The target is a CBS domain-containing protein from Planctomycetota.

Target sequence: MRKTIAELMSVDFVTVTARMSLEEALILLLESDATELCVVDGQDRFEGIVTDYDLLKSHLNLNGQLASHAVGSIISRAVTVLPANAFIEQAIPLFRDGSCSRAYVCRDGRLLGRISRSNVLSHLSGRDRVVETPPAVRSVRTTLSTGHSATIDTREATPPAPLFMATPTVSVLGSLCVERS

Starting nanobody, numbered sequentially along the chain: DVQLVESGGGLVQPGGSLRLSCAASGRAFSLQSFGWFRQAPGKAREFVVAINSDGSIFDAVSLEGRFTISRDNAKNTVYLQINSLRPEDTAVYYCASGYTIGRALLRRPEAYKYWGQGTLVTVSS

All structures and outcomes here are computed rather than measured, and real binding may differ.

## Round 1: I57T

I57T leaves the binder's predicted potency about the same. This CDR2 substitution trades a hydrophobic side chain for a small polar one, but neither version docks convincingly, so there are no reliable contacts to compare. The starting design remains the current lead.

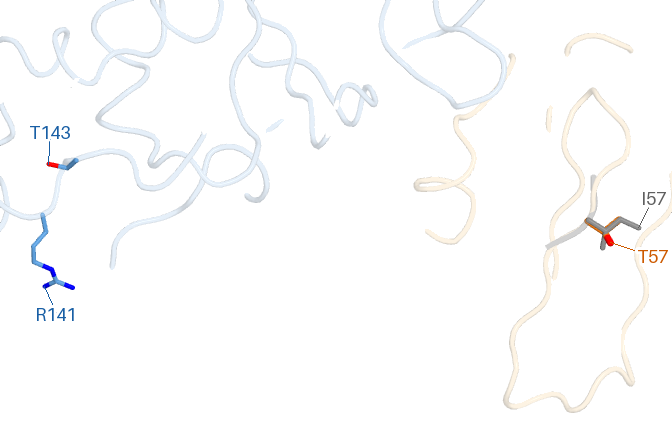
I57T near target R141 and T143, with the old side chain gray, the new one orange and target residues blue. Each close-up shows one of several predicted models, with close polar atoms joined by dashes; the description keeps to bonds found in a majority of the models.

## Round 2: S56N

The binder with S56N is a stronger predicted hit and becomes the current lead. A credible pose now emerges, yet N56, in CDR2, makes no consistent contact with the target. The contacts do not explain the gain.

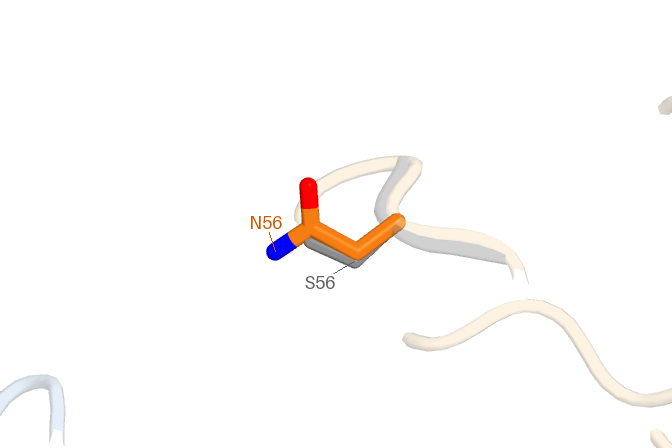
S56N, with the old binder laid onto the new pose and no target residue close enough to draw.

## Round 3: R27Y

Should the binder carry R27Y, its affinity is expected to fall sharply. In CDR1, R27 packs against target E31 and forms a salt bridge with it. Tyrosine cannot supply that positive charge, which may be why the variant has no reliable pose. R27 stays.

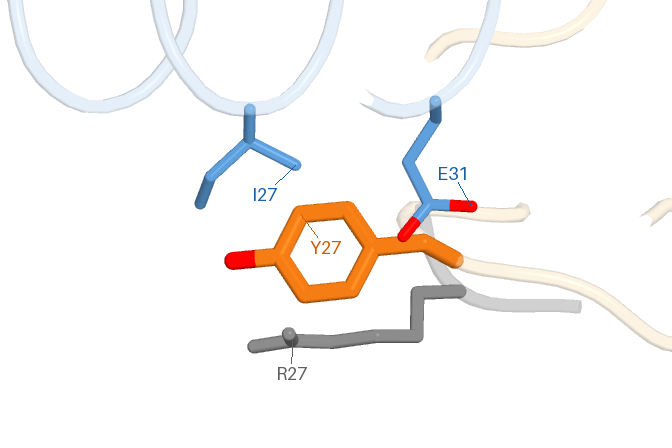
R27Y laid onto the earlier design's pose, beside target I27 and E31.

## Round 4: A28R, Y99F and I101Y

Together, A28R, Y99F and I101Y render the binder less potent in the prediction, and are dropped. In the current lead, CDR1's A28 grazes target I27, CDR3's Y99 packs against target V14, L28, E31 and S32, and I101 has no consistent partner. The variant no longer docks convincingly. Added bulk or the missing Y99 hydroxyl could be responsible.

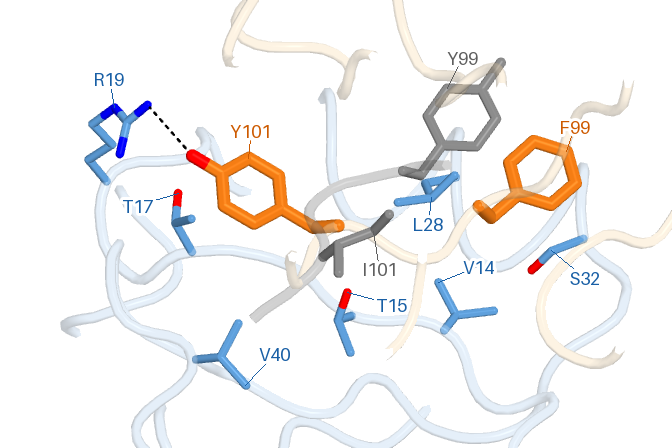
Y99F and I101Y among target residues including V14, T15, L28, S32 and V40.

## Round 5: G102V

The binder with G102V is a far stronger predicted hit and takes over as the current lead. This CDR3 glycine only brushes target D44, whereas valine packs against both F13 and D44. As the pose shifts, binder R103 gains a salt bridge to D44, while binder L31 leaves target L28. Valine probably fills vacant space and may also stiffen the loop.

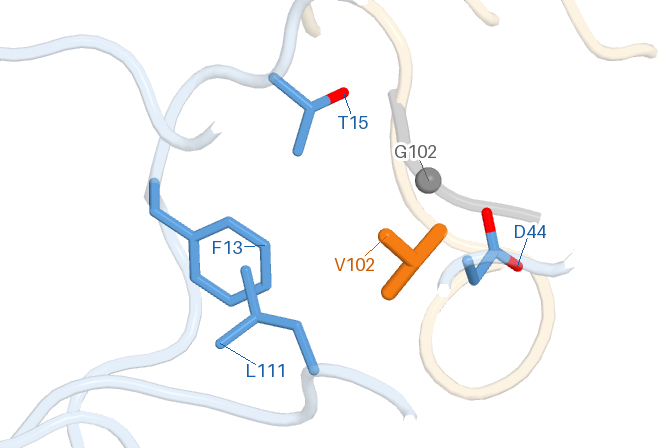
G102V beside target F13, T15, D44 and L111.

## Round 6: S53R, F58N and V102N

With S53R, F58N and V102N, affinity is expected to fall, so the current lead stands. In CDR2, R53 gains a hydrogen bond to the target's T15 backbone, while position 58 has no steady partner either way. N102 keeps the packing on target D44 and bonds to the L111 backbone, but loses F13.

The shifted pose adds contacts with target E31 and L28, while binder T100 leaves target T15 and binder R103 loses its bond to target G42. A polar residue may suit position 102 less well, though that substitution is not isolated.

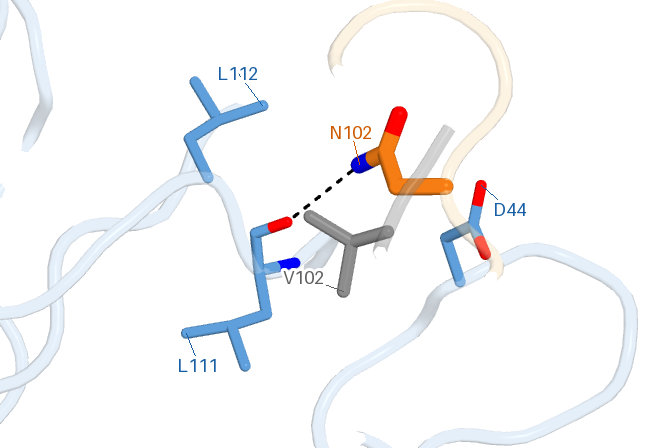
V102N near target D44, L111 and L112, with the old binder laid onto the new pose.

## Round 7: T100F, R103K and K113A

T100F, R103K and K113A render the binder far less potent in the model and are discarded. All replace CDR3 residues with polar contacts: T100 bonds to target T15, R103 to target G42 and D44, and K113 to the target's S32 backbone. No reliable pose remains, plausibly because several anchors are disturbed at once.

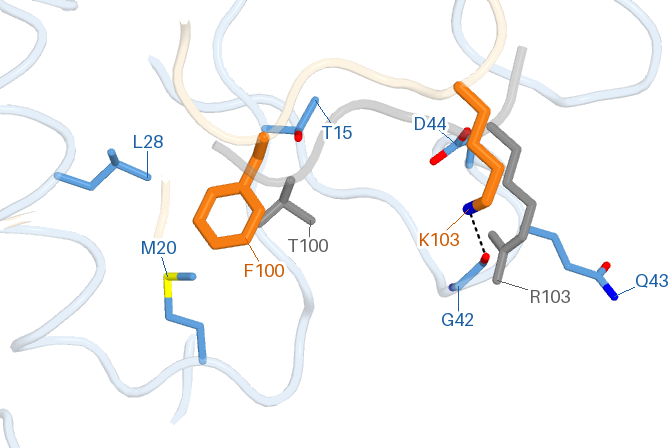
R103K and T100F near target T15, M20, G42 and D44.

## Round 8: G26E, R27I and R108K

The binder with G26E, R27I and R108K is a much weaker predicted hit, and the current lead is kept. I27 still packs on target E31 but loses arginine's contact with target I27. The light touches of binder G26 on target E31, and of CDR3's R108 on target M9 and V11, disappear. Adding an acid and removing a positive charge near E31 may be unfavorable, despite new packing on target L28 and V14.

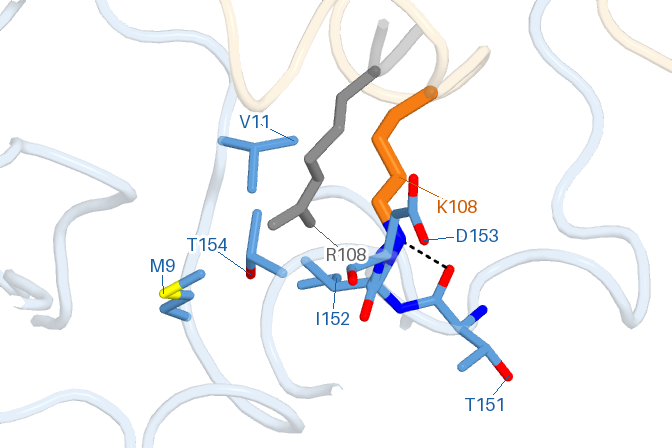
R108K near target M9, V11 and T151 to T154.

## Round 9: I57T

Should the current lead carry I57T, its predicted affinity holds steady. Neither side chain engages the target consistently, which fits the neutral result, although a shift in pose brings binder Y99 onto target V14. I57 stays.

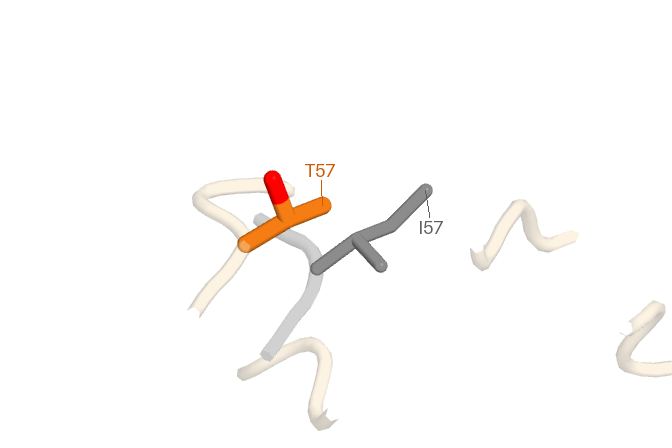
I57T, with no target residue close enough to draw.

## Round 10: A104E

A104E renders the binder neither more nor less potent in the prediction and is not adopted. Where this CDR3 alanine skims target L112, glutamate packs against it and forms a salt bridge with target R107. The shifted pose adds packing on target E24, L28 and V14, but binder T100 loses target T15 and binder V102 loses target F13. Gains and losses may cancel.

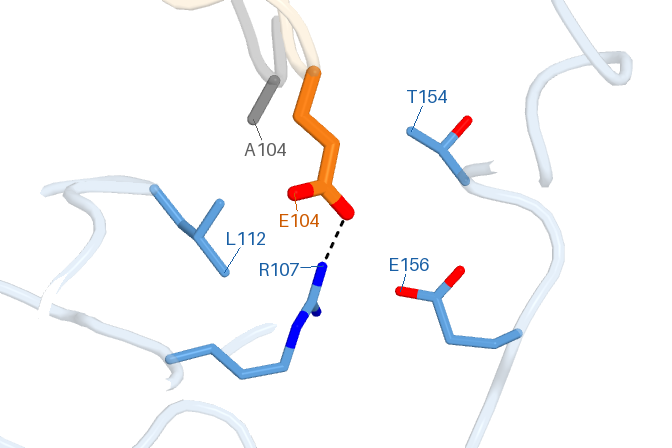
A104E near target R107 and L112, with the old binder laid onto the new pose.

## Round 11: R103Y, E110R and Y114L

The binder with R103Y, E110R and Y114L is a far weaker predicted hit and is set aside. It docks differently. Y103 keeps a backbone hydrogen bond to target D44 but loses the salt bridge and the bond to G42. R110 engages target E132 in place of light contacts with V11, D12 and V131, and L114 loses tyrosine's faint contact with target E31 and S32. The missing charge at 103 is one plausible cause among these CDR3 changes.

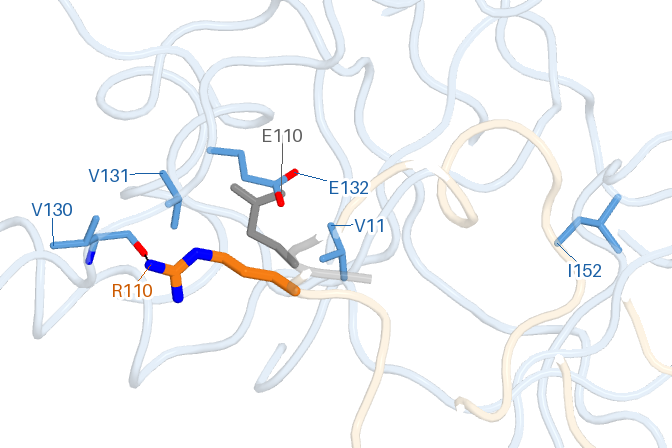
E110R near target V11, V131 and E132.

## Round 12: K113Y

Should the binder carry K113Y, its modelled affinity falls, so lysine stays. Tyrosine packs on target D12 and S32 and bonds to the D12 backbone, but gives up lysine's bond to the S32 backbone. CDR1 gains contacts as the pose shifts, while binder T100 and V102 lose target T15 and F13. A positive charge may suit this site, near acidic D12, better than a ring.

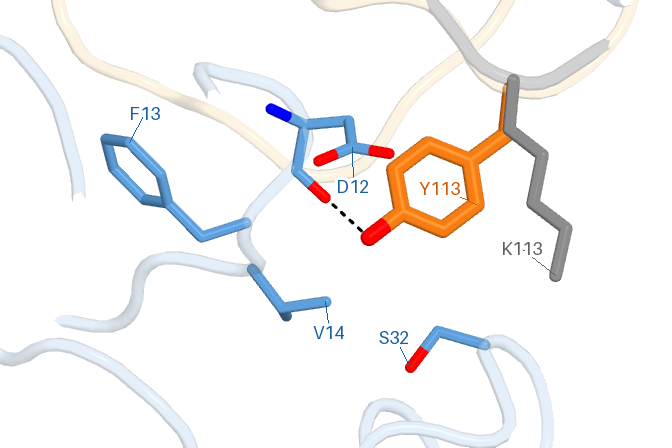
K113Y beside target D12, F13, V14 and S32, with the old binder laid onto the new pose.

## Round 13: E110G

E110G renders the binder less potent in the model and is not kept. Glutamate's slight contacts with target V11, D12 and V131 give way to a backbone hydrogen bond with target E132. The shifted pose gains packing on target E24, L28 and E31, but binder T100 loses target T15. Glycine may loosen CDR3, though the contacts offer no clear explanation.

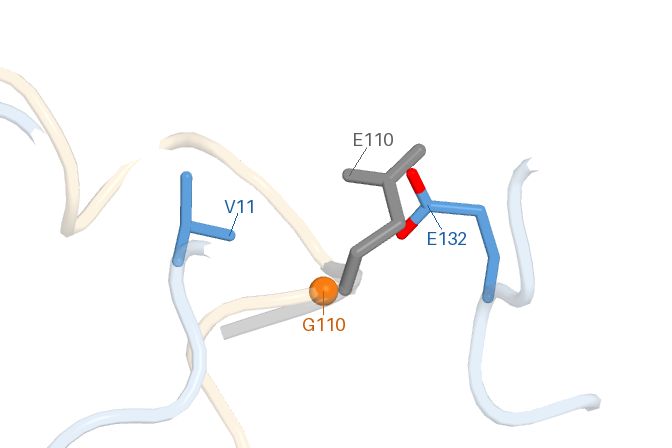
E110G near target V11 and E132, with the old binder laid onto the new pose.

## Round 14: Y99D

The binder with Y99D is a much weaker predicted hit, so Y99 stays. Tyrosine packs against target L28, E31 and S32, whereas aspartate finds no steady partner and the binder docks elsewhere or at another angle. A short acid probably cannot replace the ring against L28, and may be repelled by E31.

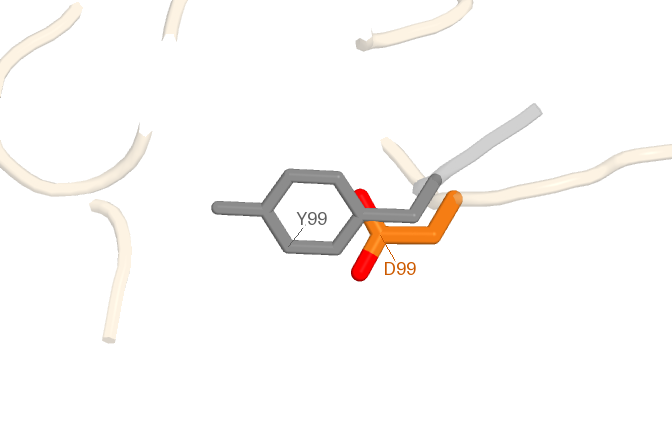
Y99D, with the old binder laid onto the new pose and no target residue close enough to draw.

## Round 15: A111L

With A111L, affinity is expected to drop steeply, and the current lead stands. This CDR3 alanine just reaches target V11 and D12. Leucine packs against both, and the shifted pose brings binder L31 onto target L28. These added contacts do not explain the loss, though the larger side chain might strain the loop.

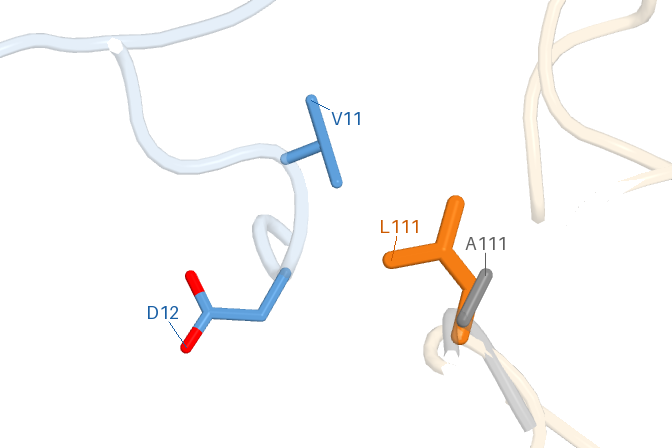
A111L beside target V11 and D12, with the old binder laid onto the new pose.

## Round 16: S53R, A104E and K113R

S53R, A104E and K113R render the binder more potent in the prediction, giving a new current lead. Unlike serine, R53 reaches the target, bonding to the T15 backbone and packing on M20. E104 forms a salt bridge with target R107 and packs on L112 and V140. R113 keeps the bond to the target's S32 backbone and adds a salt bridge to D12.

The shifted pose gains packing on target I27, L28 and V14, while T100 loses its earlier contacts with target T15 and V102 leaves target F13. Better charge pairing plausibly helps, but no single substitution earns the credit: A104E alone was neutral, and S53R also appeared in a weaker combination.

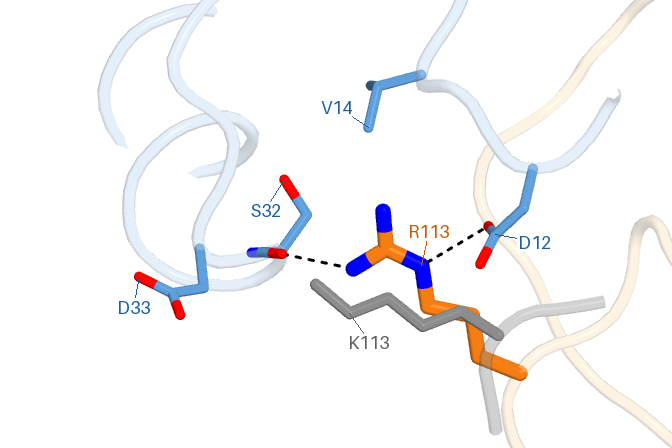
K113R beside target D12, V14, S32 and D33.

## What the predictions favor

The best design carries S53R, S56N, G102V, A104E and K113R. It has a confidently modelled interface and is predicted to bind far better than the start.

Final sequence: DVQLVESGGGLVQPGGSLRLSCAASGRAFSLQSFGWFRQAPGKAREFVVAINRDGNIFDAVSLEGRFTISRDNAKNTVYLQINSLRPEDTAVYYCASGYTIVRELLRRPEAYRYWGQGTLVTVSS

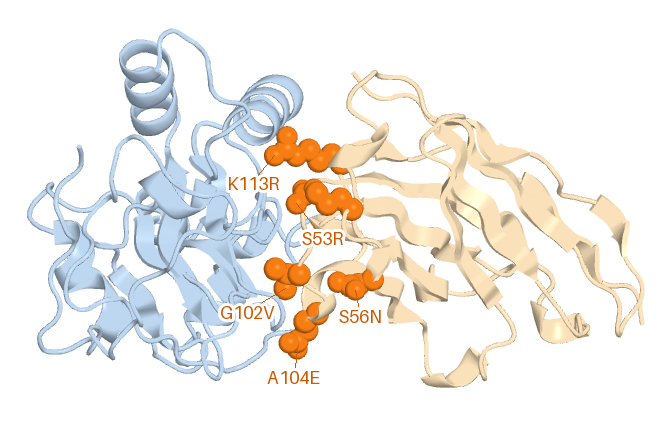
The final complex, with the target pale blue, the binder pale orange and the substituted side chains as orange spheres.

CDR3 carries most of the interface. The predictions favor an aromatic residue at binder position 99 against target V14, L28, E31 and S32. Binder Y99 and I101 hydrogen-bond to target T15 through their backbones, and T100 also bonds to it. Hydrophobic side chains provide packing: I101 on target V16 and V40, V102 on T15 and D44, and L105 on V11, F13 and L112. In CDR1, A28 rests on target E31, and L31 on E24, I27 and L28.

Around this core, the favored combination has arginine at 53 reaching target T15 and M20, glutamate at 104 facing target R107, and arginine at 113 facing target D12. N56 helps without any steady contact.

The predictions disfavor an acid at 99, glycine at 102 or 110, leucine at 111 and tyrosine at 113. Every variant replacing R27 or R103 also fares far worse, though mostly alongside other substitutions. Extra contacts alone do not ensure better predicted binding.